Binder edits against acetyltransferase YqkA

The binder covered a surface of acetyltransferase YqkA, from the Terrabacteria group, made of an exposed strand edge, neighboring helices and the loops between them. In the starting design, a 66-residue minibinder, one strand paired with that edge while loops and the C-terminal end rested alongside. Every structure and effect on binding described here was predicted computationally, and none was measured.

Target sequence, possibly one domain of the protein: MIKRIDFQDIHLTKKLFELQRASYHVEAELIGFFDLPPLKESFEEFQRCDETFLGYFYEDELTGALSFTTDGEELTICRMVVHPNHFRKGIAQMLLYDLEENNPESTILKVSTGKDNFPAKPYI

Starting binder: QTVSWLGILFRIDDDDDDDDVDEDGFRRHVATGITKFGRKMILHFAAPADVSDPAAALARLLSRYN

Predicted starting complex, target first:
């Protein structure tokens, strides 16, 4: 089940924050660089991000997520995270398919990954 | 140079190399592919400037999503 995450649901938002930290920690180990922007983000900063999140739910557990913003025909994927215990199950691919299906106006998709995986509004 | 991710073949664009190496020693690269639904998908990634093969660096970065 893929559905949009409502940040007013504090319990779900906390689970999402924990999921992304677990996923980014694995990325930090893979690239040998631990000063990743999402790992420096406080929960309060995360709550204020201006990104739309899609969550992948398996048996009511949040196991993966994708966040994005849109600007005209351009869609930017800001975060794509999968819980390390759920790797290699096609979760990221299913999130991308759902994103594409529900955003037919977007003709260009952009992604940043690694150390450039910043929140959508790095300046307040 | 190419990398496969989520069923999409990405080509690393050597001509778009940013000469700027940041304060952490990283250089930025661009990879472009076409999604299964026909949309252009552009990946921006950073890799250590001393890596000789940016495509291999991108493949390692993306391996957790395969």
């Amino acid at each position: 089940m893929i559905k949009r995450i409502d940040f007013q649901d504090i319990h779900l938002t906390k689970k999402l924050f924990e999921l992304q930290r677990a996923s980014y920690h694995v990325e930090a180990e893979l690239i040998g660089f631990f000063d990743l922007p999402p790992l420096k983000e406080s929960f309060e900063e995360f709550q204020r991000c201006d990104e739309t999140f899609l969550g992948y739910f398996y048996e009511d557990e949040l196991t993966g997520a994708l966040s994005f913003t849109t600007d005209g025909e351009e869609l930017t994927i800001c975060r794509m995270v999968v819980h390390p215990n759920h790797f290699r199950k096609g979760i990221a691919q299913m999130l991308l398919y759902d994103l594409e299906e529900n955003n037919p106006e977007s003709t260009i998709l952009k992604v940043s990954t690694g150390k450039d995986n910043f929140p959508a509004k790095p300046y307040i | 140079q190419t990398v496969s991710w989520l069923g999409i073949l990405f080509r690393i664009d050597d001509d778009d190399d940013d000469d700027d190496v940041d304060e952490d020693g990283f250089r930025r690269h661009v990879a472009t592919g076409i999604t299964k639904f026909g949309r252009k998908m552009i990946l921006h990634f950073a890799a250590p400037a001393d890596v000789s093969d940016p495509a291999a660096a991108l493949a390692r970065l993306l391996s957790r999503y395969n």

Each round edited the parent, meaning the best design so far, and was compared with it.

In round 1, Leu43Ile left computed binding about level, and the parent stayed. Position 43 lay in the binder's pairing strand, where both side chains rested against the target's Val111. They share size and hydrophobicity, so moving the branch point apparently mattered little.

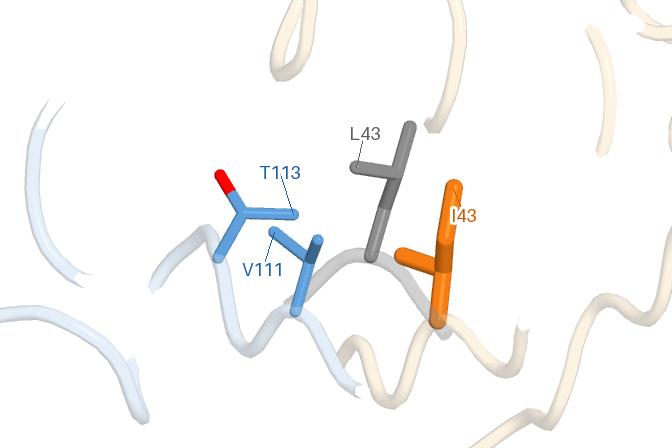
Leu43Ile beside target Val111 and Thr113, with the old side chain gray, the new one orange and target residues blue. Only one of the repeated predictions is pictured each time, with dashes for its possible hydrogen bonds; a bond that most other predictions lack is treated as absent in the text.

Round 2 tried Arg39Lys, which was computed to be neutral and was not kept. Arg39, in the same strand, hydrogen-bonded to the target backbone at Glu100, Asn103 and Ser106. Lysine kept the positive charge and the bonds to Asn103 and Ser106, and its new contacts with Thr107 and Leu109 may have offset the lost bond.

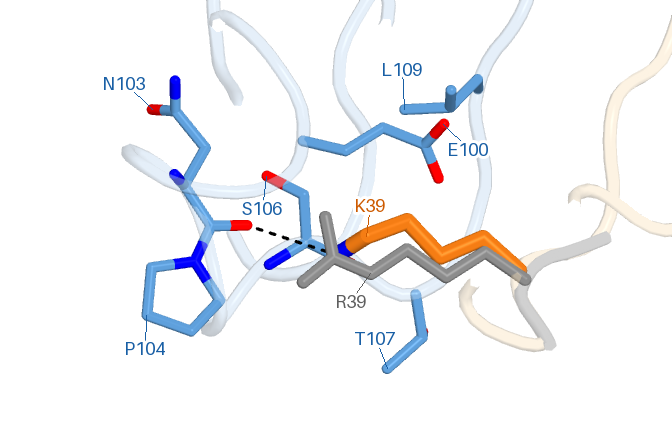
Arg39Lys with target Glu100, Asn103, Ser106, Thr107 and Leu109.

Arg60Met + Arg64Tyr, in round 3, made no clear computed difference and was set aside. Arg60, in the binder's helix, had only grazed the target's Leu30, and methionine found no lasting contact. In the tail beyond, Tyr64 exchanged a salt bridge with target Glu27 for contact with Leu30, suggesting that the bridge was replaceable.

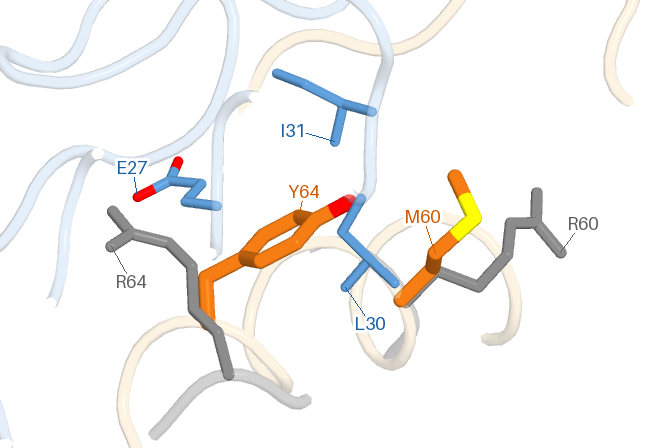
Arg60Met + Arg64Tyr near target Glu27, Leu30 and Ile31, with the old binder overlaid on the new pose.

Computed binding held steady with Ile42Val in round 4, so the parent remained. The shorter side chain lost touch with the target's Ile108, but the backbone bonds to Leu109 and Val111 survived. Strand pairing seemed to be this position's main job.

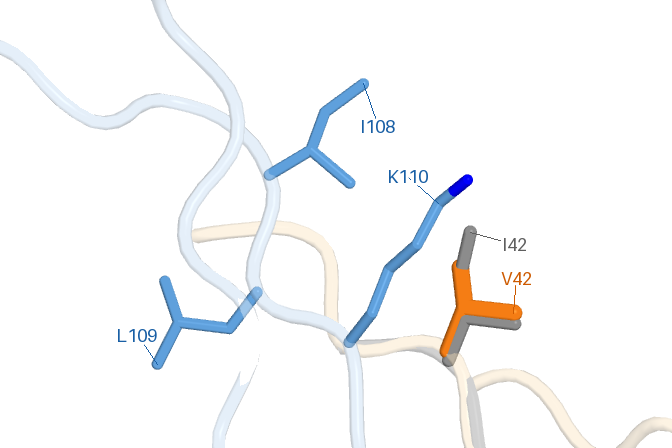
Ile42Val with target Ile108, Leu109 and Lys110.

Round 5, Thr35Tyr + Lys36Leu, was computed to be unfavorable and was dropped. In the parent, Thr35 ended a binder strand and hydrogen-bonded to the target's Glu100, while Lys36 lay against Tyr97 from the next loop. The variant could not be placed reliably, leaving its contacts unknown. Tyrosine may have been too bulky to replace threonine, but either edit could have been responsible.

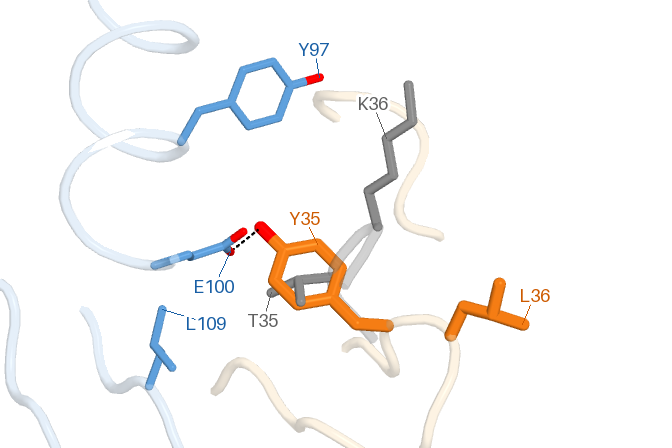
Thr35Tyr + Lys36Leu near target Tyr97, Glu100 and Leu109.

With Thr35Ala + Arg64Lys in round 6, computed binding went down sharply, and the parent stayed. Again the binding arrangement was uncertain. Alanine has no hydroxyl to offer the target's Glu100, whereas lysine preserved the charge that had faced Glu27. Two setbacks involving Thr35 suggested that it mattered, though it was never edited alone.

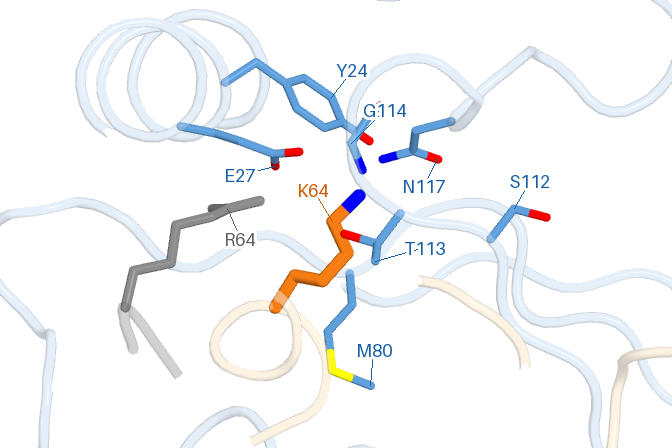
Arg64Lys near target Tyr24, Glu27 and Met80, with the variant overlaid on the earlier design's pose.

Round 7 introduced Tyr65Met, and computed binding went up, making this the new parent. Both residues in the binder's tail touched the target's Met80. The gains appeared nearby: binder Leu61 reached Ile31, and Arg64 met Tyr24 and hydrogen-bonded to the Met80 backbone. A flexible, nonpolar methionine probably let the tail settle better than the rigid ring had.

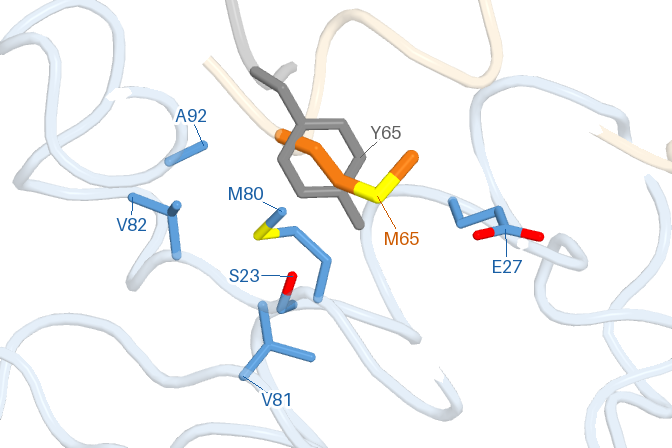
Tyr65Met with target Glu27, Met80, Val81, Val82 and Ala92.

Trp5Tyr + Phe37Met was computed to be neutral in round 8 and went no further. In the binder's first strand, the smaller ring at position 5 nearly lost the target's Met80. Met37 kept phenylalanine's contacts with Tyr97 and Glu100 and added Glu101, while binder Leu6 traded Gln93 for Met80. These shifts may have canceled.

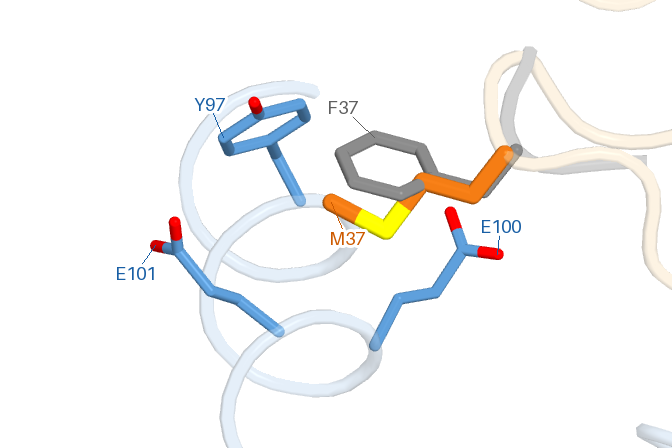
Phe37Met with target Tyr97, Glu100 and Glu101.

Round 9's Phe26Trp left computed binding essentially unchanged and was not adopted. From a binder strand, Phe26 touched the target's Phe33 and Lys115. Tryptophan retained Lys115 but swapped Phe33 for Ile31, one hydrophobic partner for another.

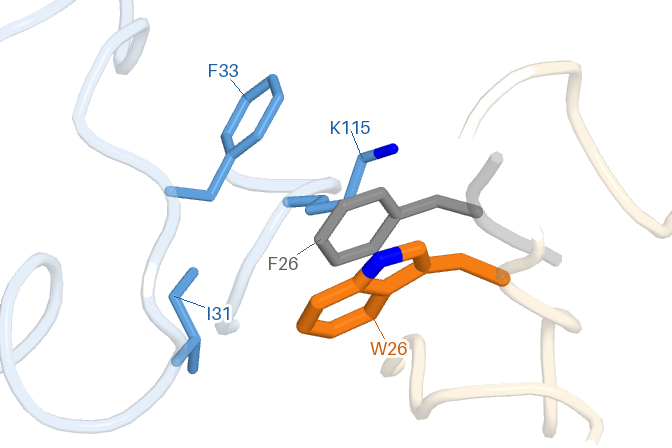
Phe26Trp with target Ile31, Phe33 and Lys115.

Leu43Lys + Phe45Tyr, in round 10, was computed to be strongly unfavorable and was discarded. Both sat in the pairing strand. Lys43 touched the target's Val111, which leucine only brushed in this parent, and Tyr45 lost phenylalanine's contact with Thr113. Those changes hardly explain so large a fall. Placing a charge and a hydroxyl in nonpolar surroundings may have been costly.

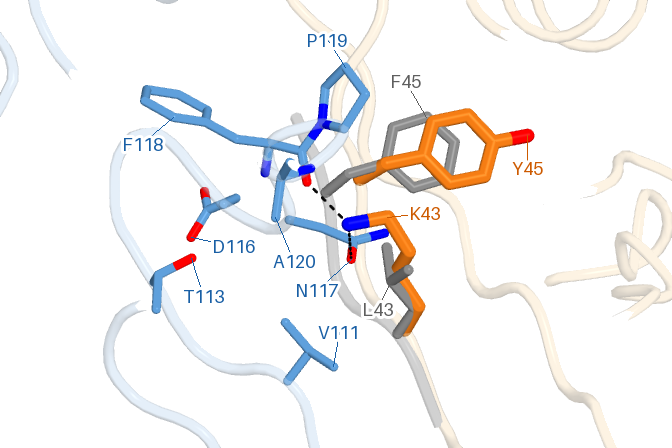
Leu43Lys + Phe45Tyr near target Val111, Thr113, Asn117 and Phe118.

In round 11, Ile42Trp had no clear effect on computed binding, and the parent was retained. Tryptophan gave up contact with the target's Lys110 but kept the backbone bonds to Leu109 and Val111. As with valine, side-chain size seemed secondary to the pairing.

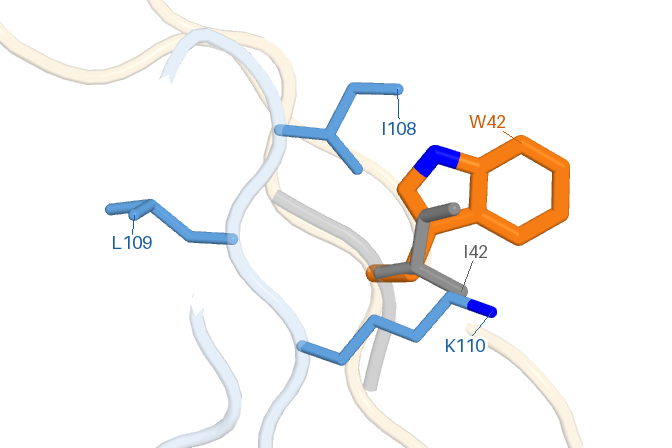
Ile42Trp with target Ile108, Leu109 and Lys110.

Computed binding went down with Phe37Lys + Ala46Arg in round 12, and neither edit was kept. Lys37 lay beside the target's Glu100 and Glu101 without forming a salt bridge, and it lost Tyr97, which phenylalanine and methionine had both reached. At the end of the pairing strand, Arg46 only skimmed the like-charged Lys115 that alanine had touched, and binder Asp22 lost its salt bridge to that lysine. Either disruption could have contributed.

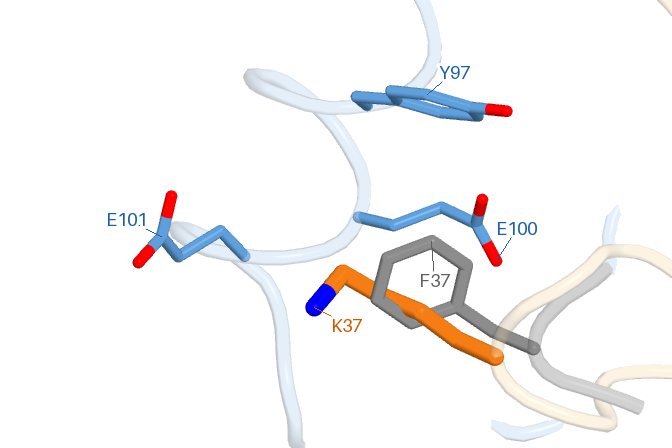
Phe37Lys with target Tyr97, Glu100 and Glu101.

Round 13 combined Arg39Lys + Arg64Pro, which was computed to be favorable and became the parent. Lys39 behaved as in round 2, where it was neutral alone, so proline was the likelier cause. Pro64 gave up arginine's bonds to the target's Ser23, Glu27 and Met80, rested against Leu30 and Phe87, and made a backbone bond with Arg88. Binder Ser63 also bonded to Arg88. Proline's rigidity may have held the tail against this target loop.

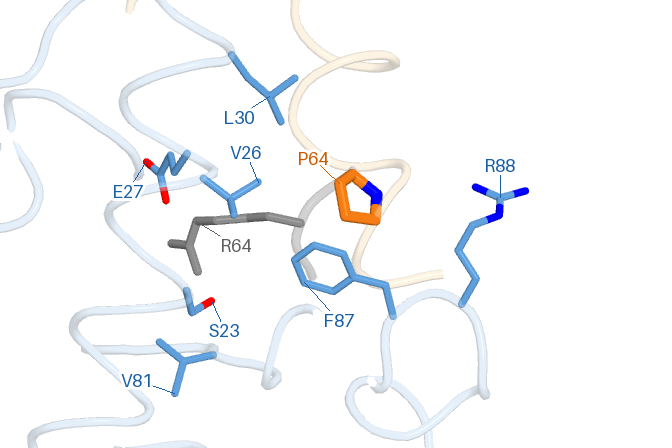
Arg64Pro with target Glu27, Leu30, Phe87 and Arg88.

For His44Tyr + Asn66Gln, in round 14, computed binding went up, and both edits were carried forward. Tyr44 kept the strand's backbone bonds to the target's Val111 and Thr113, and its larger ring reached Lys110 as well as Ser112. At the binder's C-terminus, Gln66 made backbone bonds with Gly90 and Ile91, where asparagine had bonded to Arg88. The two contributions could not be separated.

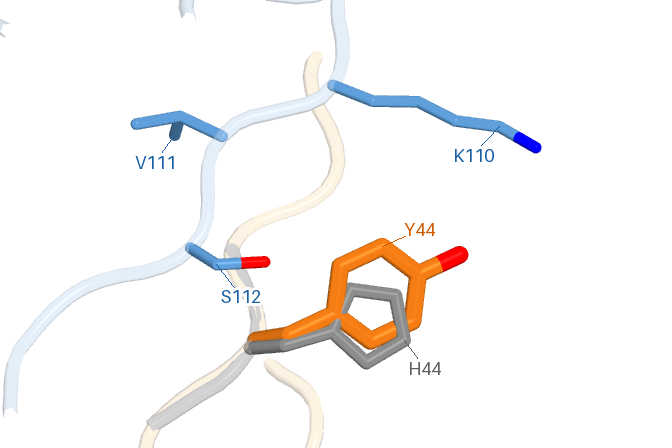
His44Tyr with target Lys110, Val111 and Ser112.

Leu6Lys + Met65Arg sent computed binding far down in round 15 and was rejected. Leu6, in a binder loop, had touched the target's Met80, Ala92, Gln93 and Leu96, whereas lysine contacted only Gln93. Met65 had been nestled among Met80, Val81, Val82 and Ala92, and arginine kept only Met80 of these, while bonding to Glu27 and Thr113. The new polar bonds apparently could not repay the lost hydrophobic cover.

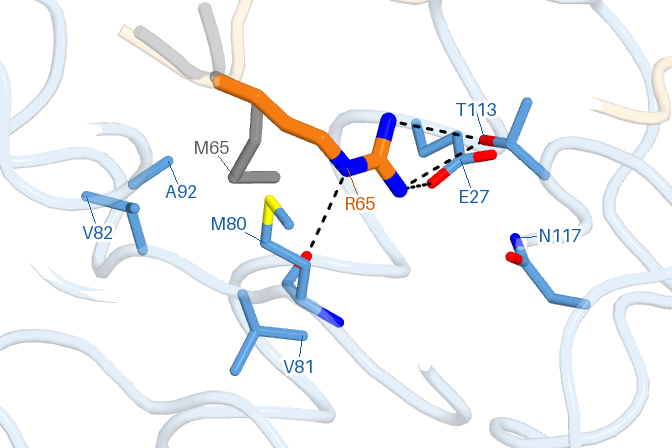
Met65Arg with target Glu27, Met80, Val81, Val82, Ala92 and Thr113.

In round 16, Leu61Lys + Ser63Ile, both in the binder's helix, was computed to be unfavorable, and the parent stayed. Lys61 still touched the target's Glu27 and Ile31 and added a salt bridge to Glu27. Ile63, lacking serine's hydroxyl, lost the hydrogen bonds to Arg88, and binder Met65 slipped off Val81. A loosened tail or a charge beside Ile31 could explain the decline.

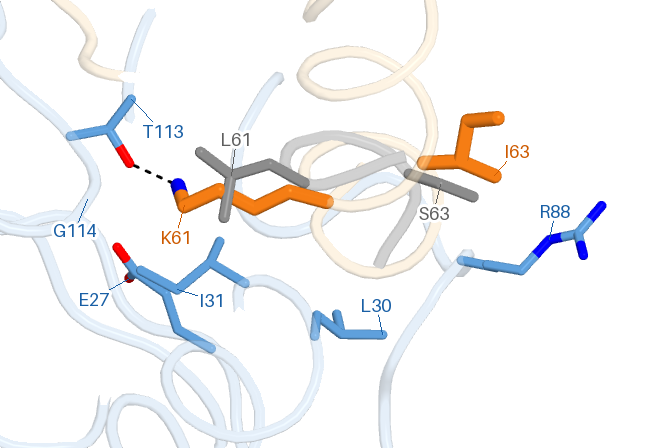
Leu61Lys + Ser63Ile near target Glu27, Leu30, Ile31 and Arg88.

The best design came from round 14 and carried Arg39Lys + His44Tyr + Arg64Pro + Tyr65Met + Asn66Gln. Its computed binding was far above the start's, and its interface was predicted with confidence.

Final binder: QTVSWLGILFRIDDDDDDDDVDEDGFRRHVATGITKFGKKMILYFAAPADVSDPAAALARLLSPMQ

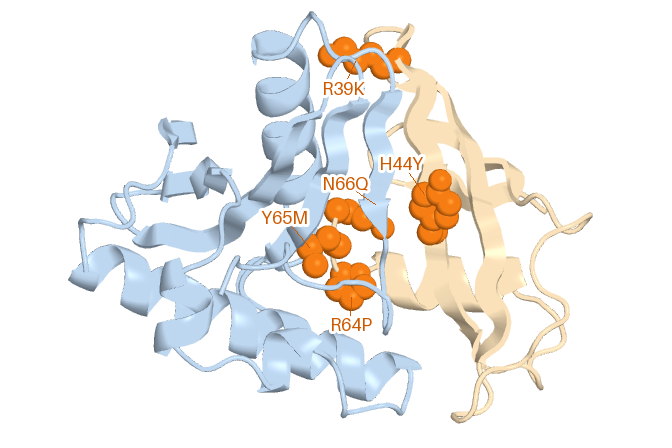
The final complex, with the target pale blue, the binder pale orange and side chains that differ from the start shown as orange spheres.

Overall, the predictions favored a binder strand, residues 40 to 44, paired with the target's Thr107 to Thr113. Side-chain size was flexible at 42, while 43 and 45 seemed best left nonpolar and 39 accepted arginine or lysine. They also favored hydrophobic Leu6 and Met65 over the target patch around Met80 and Ala92, and Ser63 and Pro64 against the Arg88 loop. Tyr44 and Gln66 were favored as a pair. The best design also retained Thr35's hydroxyl for target Glu100, a large nonpolar residue at 37 for Tyr97, and Asp22 and Asp24 for Lys115. The main thing to avoid, judging from paired edits, was putting positive charges in place of nonpolar interface residues, even where a new salt bridge formed.